Target, the copper chaperone PCu(A)C from Francisella: MKKIILSITTILAIVSFGFSNTQNTKNQCNIESCELSITHAEVKETNSNNTAIKMHIKNSGDKTVDIIAAYSPIDRQTQLHHFVTIGNKRVMKQIKTIEIYPHNSVDLSYQELHVMLIGLKQKITKGQKIPVMLILEDGSTLSTTAIVD
Starting binder, a 78-residue minibinder: NKKKEKKIQRGIKRMKRFIKSYKELMKDPDTGFTPEEKKEFKKDFAKFVLKRFKKRYKKNPKLLKLLKKIAKAFLKED

Predicted starting complex, target first:
């Protein structure tokens, strides 16, 4: 009876290895977070309590993907921000979502859309790798490491 | 009923996905975080997730109670 259990475990491991080997790095994942890719993730070095993340996000899928939140352990409150025009003034506001249309890209930067890290818990230094998690409307997540620059 | 149970199961699945994502996020040794810092970040992440779920599921106290239990179990893992 134990030999039969060990054989079943071995078969499952072989299937997992072969399946993983075939589809590991391409946009062939079956959840929304795998339709997105992040490049050039950077955190602005600062001596203040707040900073921001720049990143490029591409949607390779056939559906709009909504980013509804972001998280990093390095700060007390991570927010999505954009600029809006009220009258003749540009005002920075927290936004609820960032929409990325099918086969399109978004640049997060200081001038338009960005991820704000509010209340840094510790000093950050150039070259340090900061974990960042994006949270999508379907409840899936996409994580990357942003380099302090 | 059947629709409400599906919403509860979907919410539980989302919570477990957040926990899995946190574990993947924090396993990279290149971040340089100490074990003590990771323990504090684990607590902060649980608060972050529960705050979001309180907003999302404010009309479903049964689900919120279950999600709090999952968060407590997560915090007790070593």
């Amino acid at each position: 009876m134990k030999k039969i259990i060990l054989s079943i475990t071995t078969i499952l491991a072989i299937v997992s290895f072969g399946f993983s080997n075939t589809q590991n790095t391409k946009n062939q994942c079956n959840i929304e977070s795998c339709e997105l890719s992040i490049t050039h993730a950077e955190v602005k070095e600062t001596n203040s309590n707040n900073t921001a993340i720049k990143m490029h996000i591409k949607n390779s899928g056939d559906k709009t993907v909504d980013i509804i939140a972001a998280y990093s352990p390095i700060d007390r409150q991570t927010q999505l921000h954009h600029f809006v025009t009220i009258g003749n003034k540009r005002v920075m506001k927290q936004i609820k979502t960032i929409e990325i249309y099918p086969h399109n890209s978004v640049d997060l930067s200081y001038q338009e859309l960005h991820v704000m890290l509010i209340g840094l818990k510790q000093k950050i230094t150039k070259g340090q790798k900061i974990p960042v998690m994006l949270i999508l409307e379907d409840g899936s997540t996409l994580s990357t490491t942003a380099i302090v620059d | 009923n059947k629709k409400k149970e599906k919403k509860i199961q979907r919410g539980i699945k989302r919570m477990k996905r957040f926990i899995k994502s946190y574990k993947e996020l924090m396993k990279d040794p290149d971040t340089g975080f100490t074990p003590e810092e990771k323990k504090e970040f684990k607590k902060d992440f649980a608060k972050f997730v529960l705050k979001r779920f309180k907003k999302r599921y404010k009309k479903n106290p049964k689900l919120l109670k279950l999600l709090k239990k999952i968060a407590k179990a997560f915090l007790k893992e070593d």

Where does this binder sit? It faces target strands holding I68 to Y71, K129 to I135 and G139 to T145, plus loop residues such as P73, I74, K121, Q122, E137 and D138. Much of that surface is greasy, with Y71, P131, M133 and I135 prominent, while lysines K121 and K129 add positive charge. The binder brings two helices and the loop between them. From helix 1, F18, L25 and M26 meet the nonpolar patch and S21 hydrogen-bonds to T141. The loop offers D30, T31 and F33. From helix 2, F41, F45 and F48 add aromatic surface, E37 hydrogen-bonds to Q122, and D44 forms a salt bridge with K121. Structures and binding effects here are all computed estimates, and no experiment has yet tested them.

Problem: On helix 1, what follows from S to Y at position 21 together with L to V at position 25?

Solution: The pair comes out far behind in the prediction, so the starting binder remains the best design so far. S21 touched M133 and T141 and hydrogen-bonded to T141; Y21 only grazes N30. L25 reached Y71, P131, V132 and M133, but V25 keeps P131 alone. The binder also shifts. Perhaps the larger tyrosine fits poorly and the smaller valine covers less, though the two effects cannot be separated.

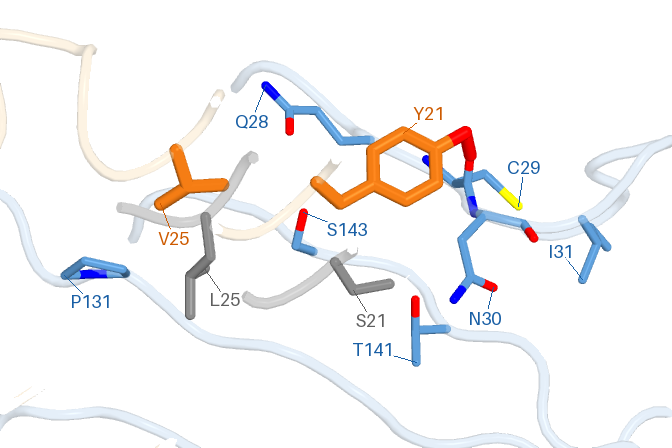
S21Y and L25V, with old side chains gray, new ones orange and target residues blue, including N30, P131 and T141. The close-ups each come from a single predicted structure, whose polar contacts are dashed; the text counts only contacts that most of the models share.

Problem: On helix 2, how does the binder fare with F to L at position 45 and R to L at position 52?

Solution: This variant is strongly disfavored by the calculation and is set aside. F45 touched Y71 and M133; L45 keeps only Y71. Position 52 has marginal contact before and after, and L25 loses V132. Leucine's smaller, non-aromatic side chain may cover the patch less well, but the pairing leaves that unproven.

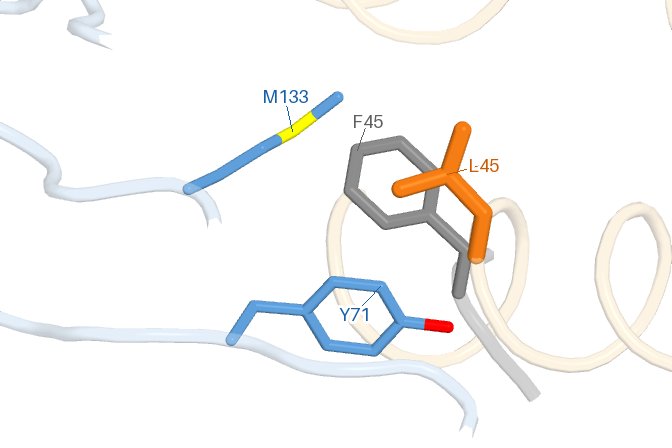
F45L beside target residues Y71 and M133.

Problem: What if two phenylalanines become methionine, F to M at position 18 on helix 1 and F to M at position 45 on helix 2?

Solution: Binding is predicted to weaken greatly, and neither substitution is kept. F18 sat against I135 and T141, while M18 only brushes G139. M45 loses the steady contact F45 had with Y71 and M133. The binder moves, L25 loses P131 and V132, and D30 loses its salt bridge with K129. Losing two aromatic rings at once is a plausible cause, with no way to divide the blame.

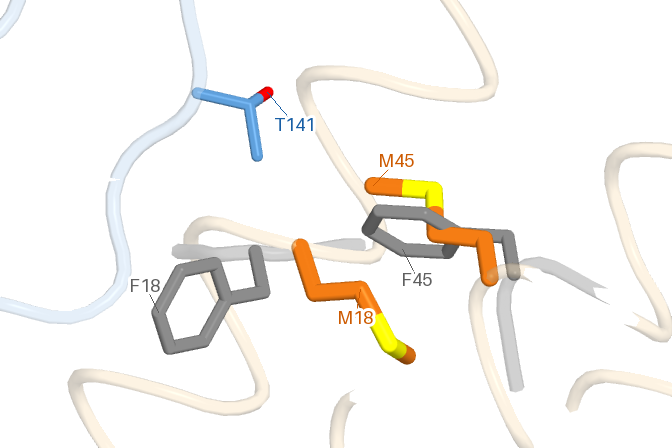
F18M and F45M, the old binder laid onto the new pose, with target residue T141.

Problem: Now two polar changes: K to S at position 20 on helix 1, and D to S at position 30 in the loop. What happens?

Solution: The variant comes out plainly ahead in the prediction and becomes the best design so far, carrying both serines forward. Yet D30 gives up a salt bridge with K129, and S30 keeps only contact with that lysine. Position 20 has no steady target contact either way. Y22 gains Y71, but the contacts do not really explain the improvement.

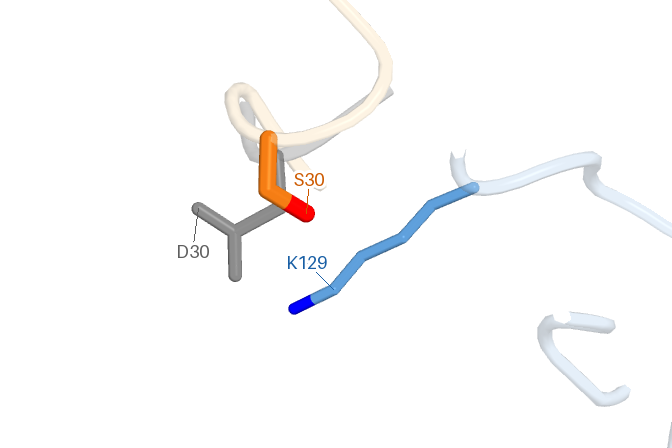
D30S beside target residue K129.

Problem: In the loop, can F to M at position 33 serve as well?

Solution: It is predicted to diminish binding severely, so F33 stays. F33 rested on I74 and P131; with M33 the modeling settles on no reliable placement, so new contacts cannot be read. Methionine is nonpolar too, which suggests that the aromatic ring itself matters here.

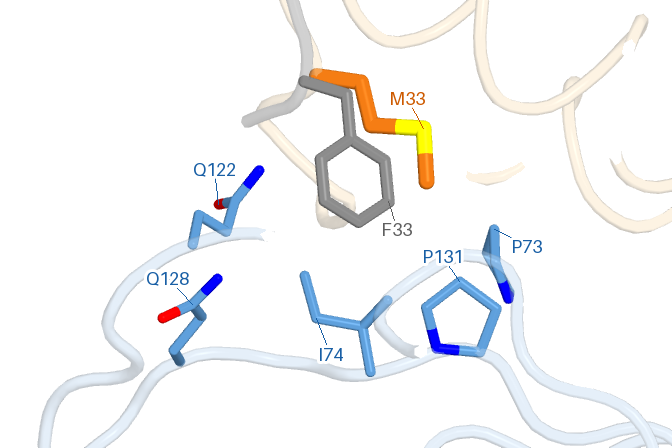
F33M, the variant laid onto the earlier design's pose, near target residues I74 and P131.

Problem: On helix 1, what does M to E at position 26 do?

Solution: The calculation disfavors it by a wide margin, and M26 is retained. M26 lay against P73, whereas E26 has no steady target contact. The binder shifts, and Y22 loses Y71, F33 loses I74 and F41 loses K121. A charged side chain likely suits this nonpolar spot poorly.

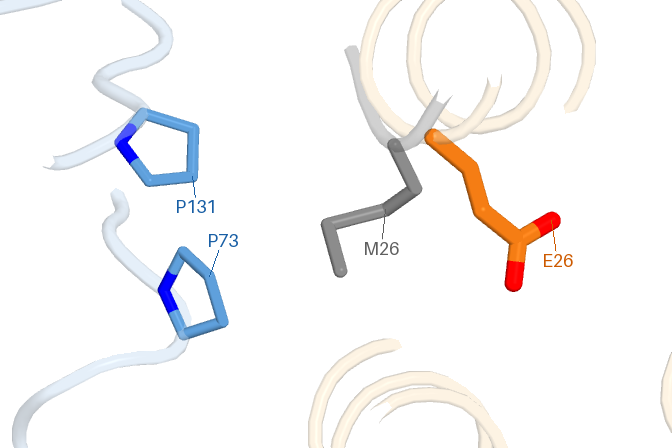
M26E beside target residues P73 and P131.

Problem: Suppose two side chains are cut back to alanine: Y to A at position 22 on helix 1, and E to A at position 37 on helix 2. Is the binder hurt?

Solution: Yes, it falls far behind in the prediction, and the best design so far is unchanged. A22 loses the contact Y22 had with Y71, and A37 loses the hydrogen bond E37 made to Q122. In the shifted pose R14 and R17 find new hydrogen bonds to the backbone of E137 and D138, but F18, L25 and F33 each lose a contact. Alanine offers little surface and no side-chain polarity, though which loss matters more is unclear.

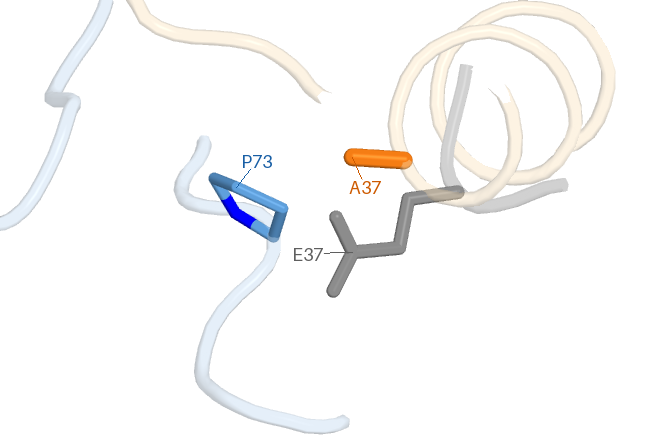
E37A, the old binder laid onto the new pose, near target residue P73.

Problem: In the loop, what comes of T to Y at position 31?

Solution: This substitution is predicted to strengthen binding plainly, and Y31 joins the best design so far. T31 touched only P131. Y31 spans K129, I130, P131 and T145 and hydrogen-bonds to T145. M26 also regains P131, while F33 loses I74. The larger aromatic side chain probably helps by covering more of the target.

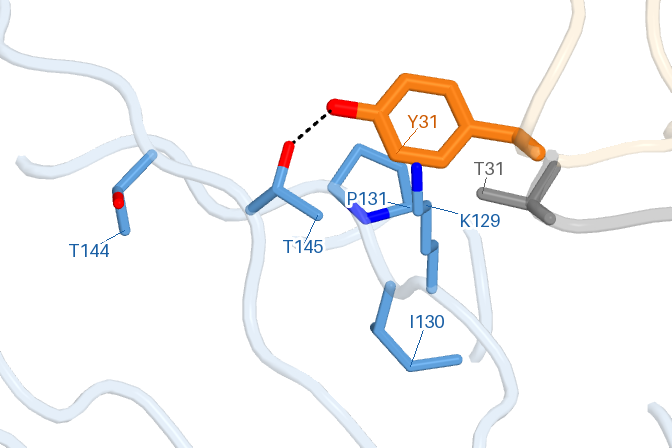
T31Y beside target residues K129, I130, P131, T144 and T145.

Problem: On helix 2, does F to Y at position 41 change the picture?

Solution: Predicted binding is about the same, so F41 stays. Y41 keeps P73, adds K121 and hydrogen-bonds to Q122, but E37 loses its own hydrogen bond to Q122. One polar contact seems to replace another.

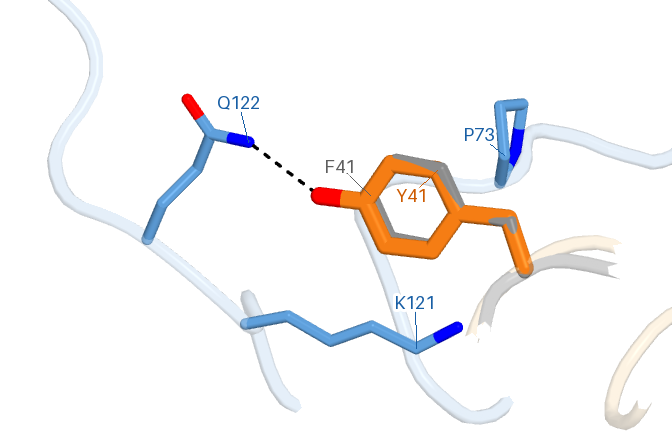
F41Y beside target residues P73, K121 and Q122.

Problem: On helix 1, how much does S to A at position 21 matter?

Solution: The calculation shows little difference, and the substitution is not adopted. A21 still touches T141 but cannot make the side-chain hydrogen bond that S21 made there. Meanwhile R17 gains N30 and E24 gains Q28. A small side chain appears sufficient here.

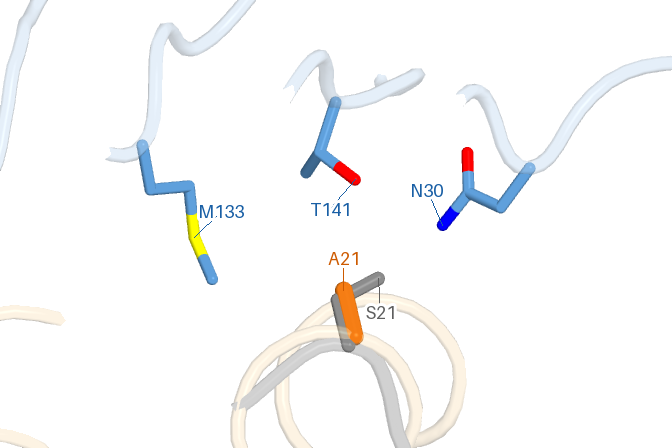
S21A beside target residues N30, M133 and T141.

Problem: What if K to R at position 13 on helix 1 joins F to Y at position 41 on helix 2?

Solution: The variant runs level with the best design so far in the prediction, which stays as it was. Position 13 has no steady target contact before or after, and this change preserves its positive charge. Y41 again reaches K121 and hydrogen-bonds to Q122 while E37 loses that bond; F33 gains I74.

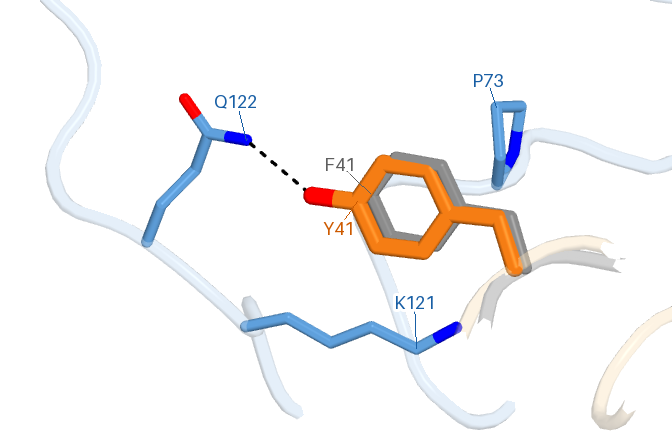
F41Y in the paired variant, beside target residues P73, K121 and Q122.

Problem: Can Y to L at position 31 in the loop, with R to L at position 52 on helix 2, hold its ground?

Solution: It is predicted to bind about equally well, but is not carried forward. L31 keeps K129 and P131 while losing I130, T145 and the hydrogen bond to T145. Position 52 stays marginal, and S21 gains M133 and F33 gains I74. Leucine's nonpolar bulk may be enough, although the second substitution clouds the test.

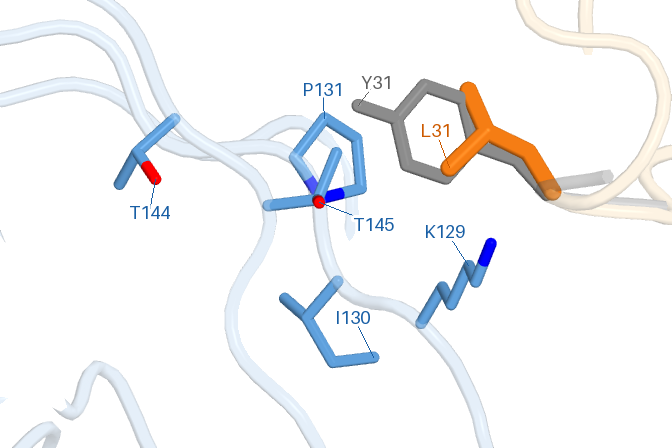
Y31L beside target residues K129, I130, P131, T144 and T145.

Problem: On helix 1, what do Y to F at position 22 and L to F at position 25 do together?

Solution: Neither gain nor loss of note is predicted, and the originals remain. F22 keeps Y71, so the ring seems to suffice without its hydroxyl. F25 keeps P131, M133 and S143 and adds V132. Nearby, S21 trades T141 for M133, M26 loses P131 and F33 gains I74.

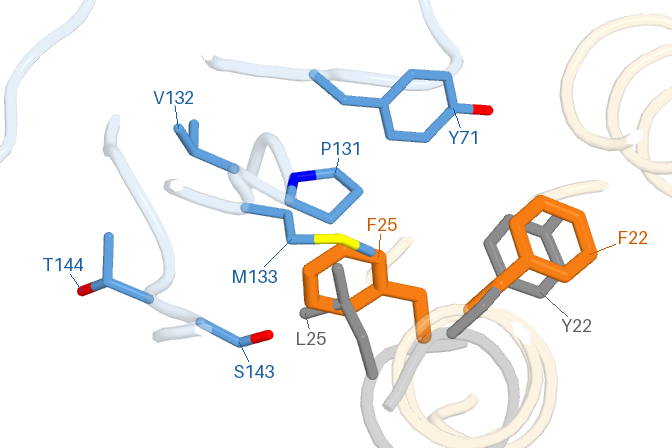
Y22F and L25F beside target residues Y71, P131, V132, M133, S143 and T144.

Problem: Still on helix 1, does I to V at position 12 register?

Solution: Hardly: predicted binding is essentially unchanged, and I12 stays. Neither side chain has steady target contact, and both are nonpolar, so a small effect is unsurprising.

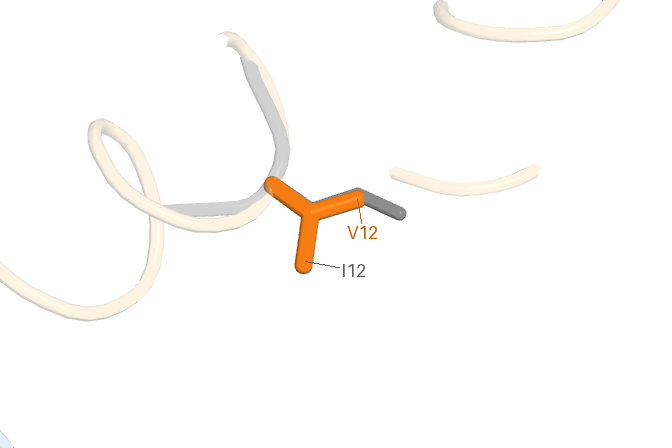
I12V, the old binder laid onto the new pose, with no target residue close enough to be drawn.

Problem: What follows from K to W at position 16 on helix 1 and E to T at position 37 on helix 2?

Solution: Predicted binding is weakened greatly, and both substitutions are dropped. W16 gains target residues V15 and F19, but T37 loses the hydrogen bond to Q122. The binder shifts: R14 loses G139, F18 loses T141 and S21 loses its hydrogen bond there. R56 gains a salt bridge with E137, while K55 comes near K96, another positive charge. The large tryptophan may favor a different placement, but the pair hides which change is responsible.

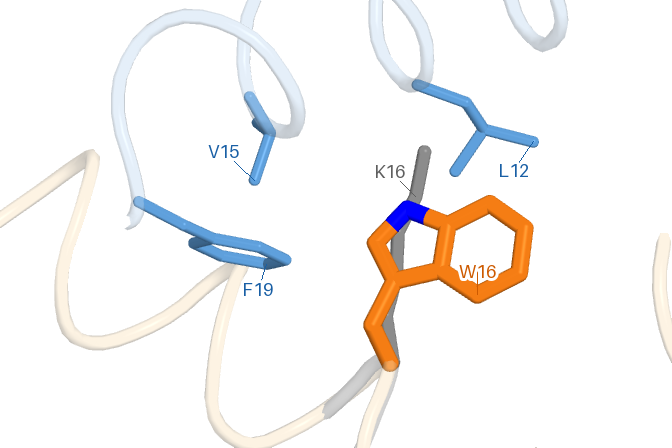
K16W, the old binder laid onto the new pose, near target residues L12, V15 and F19.

Problem: On helix 1, is R to F at position 17 an acceptable exchange?

Solution: The prediction puts it level with the best design so far, and R17 is kept. R17 hydrogen-bonded to the backbone of G139 and touched G139 and S140. F17 gives that up for contact with N30, S140 and T141. Added nonpolar contact may offset the lost polar one.

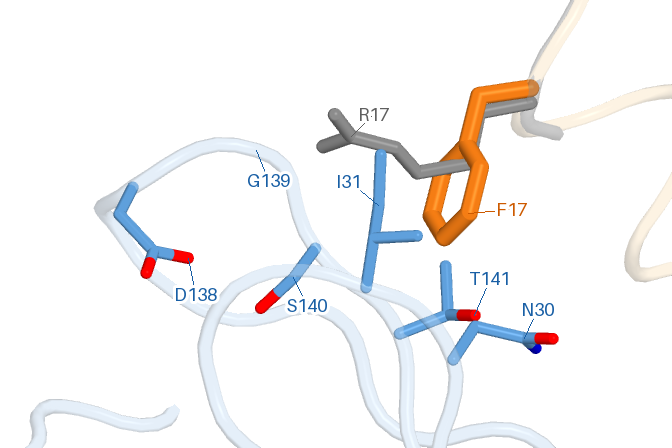
R17F beside target residues N30, I31, D138, G139, S140 and T141.

Problem: On helix 2, what happens with F to H at position 48?

Solution: Almost nothing changes in predicted binding, and F48 remains. H48 keeps Y71 but loses I135. F45 loses M133, while F18 and Y22 gain it and F33 gains I74. Histidine is still aromatic, which may help it hold on to Y71.

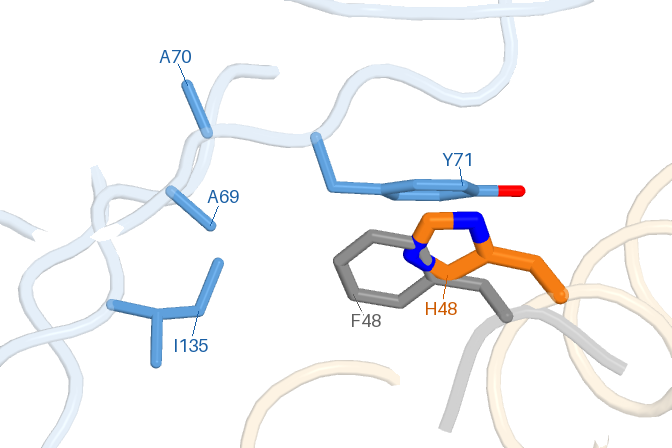
F48H beside target residues A69, A70, Y71 and I135.

Problem: On helix 2, what is the effect of D to I at position 44?

Solution: It is predicted to diminish binding severely and is rejected. D44 made a hydrogen bond to Y71 and a salt bridge with K121; I44 still touches K121 but can make neither. The binder shifts, with L25 losing S143, M26 losing P131 and S30 losing K129. Loss of the negative charge facing a lysine is the likely reason.

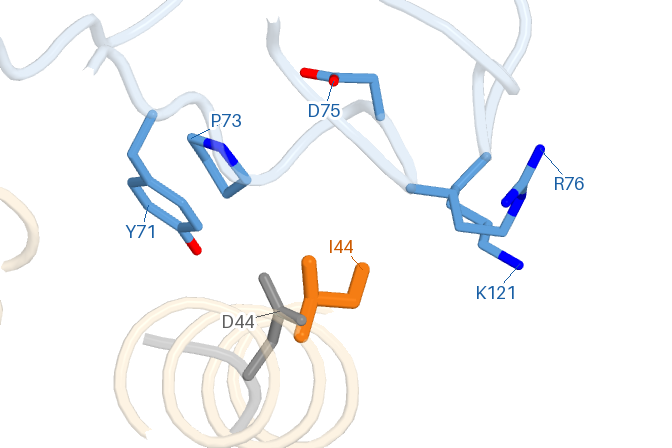
D44I beside target residues Y71, P73, D75, R76 and K121.

The overall best is therefore the design carrying K20S, D30S and T31Y, predicted to bind far better than the start: NKKKEKKIQRGIKRMKRFISSYKELMKDPSYGFTPEEKKEFKKDFAKFVLKRFKKRYKKNPKLLKLLKKIAKAFLKED

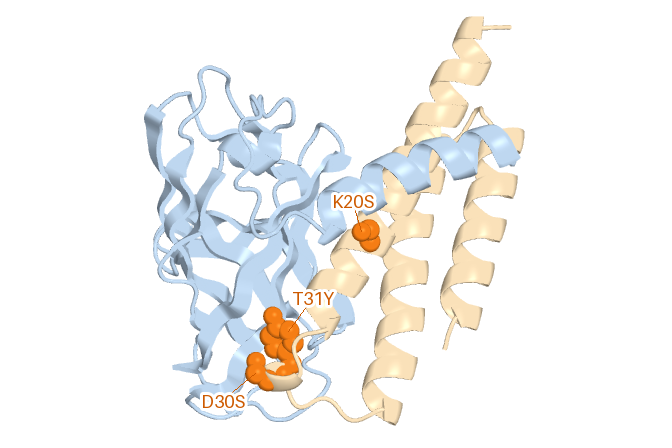
The whole final complex, target pale blue and binder pale orange, with side chains that differ from the start as orange spheres.

What does this target want from a binder? The predictions favor nonpolar surface against P73 and P131, with M26 and F33 the clearest cases: glutamate at 26 and methionine at 33 each fail alone. They also favor an acid at 44, facing K121 and Y71. At 31, a larger side chain than threonine is preferred; tyrosine does well, and leucine seems to match it.

Aromatic residues look valuable at 18 and 45, and at 22, where phenylalanine appears as good as tyrosine, but their failures came in pairs. Position 25 appears to accept leucine or phenylalanine, with valine doubtful. Position 21 accepts serine or alanine, with tyrosine doubtful. Positions 17, 41 and 48 tolerate the changes tried. E37 is uncertain: both variants that replaced it failed alongside another change, yet losing its hydrogen bond did no harm when Y41 made one to Q122.

What should be avoided? Above all, charge at 26 and loss of the acid at 44. Nor is every salt bridge worth defending: the pair that removed the one between D30 and K129 came out ahead, for reasons the contacts leave open.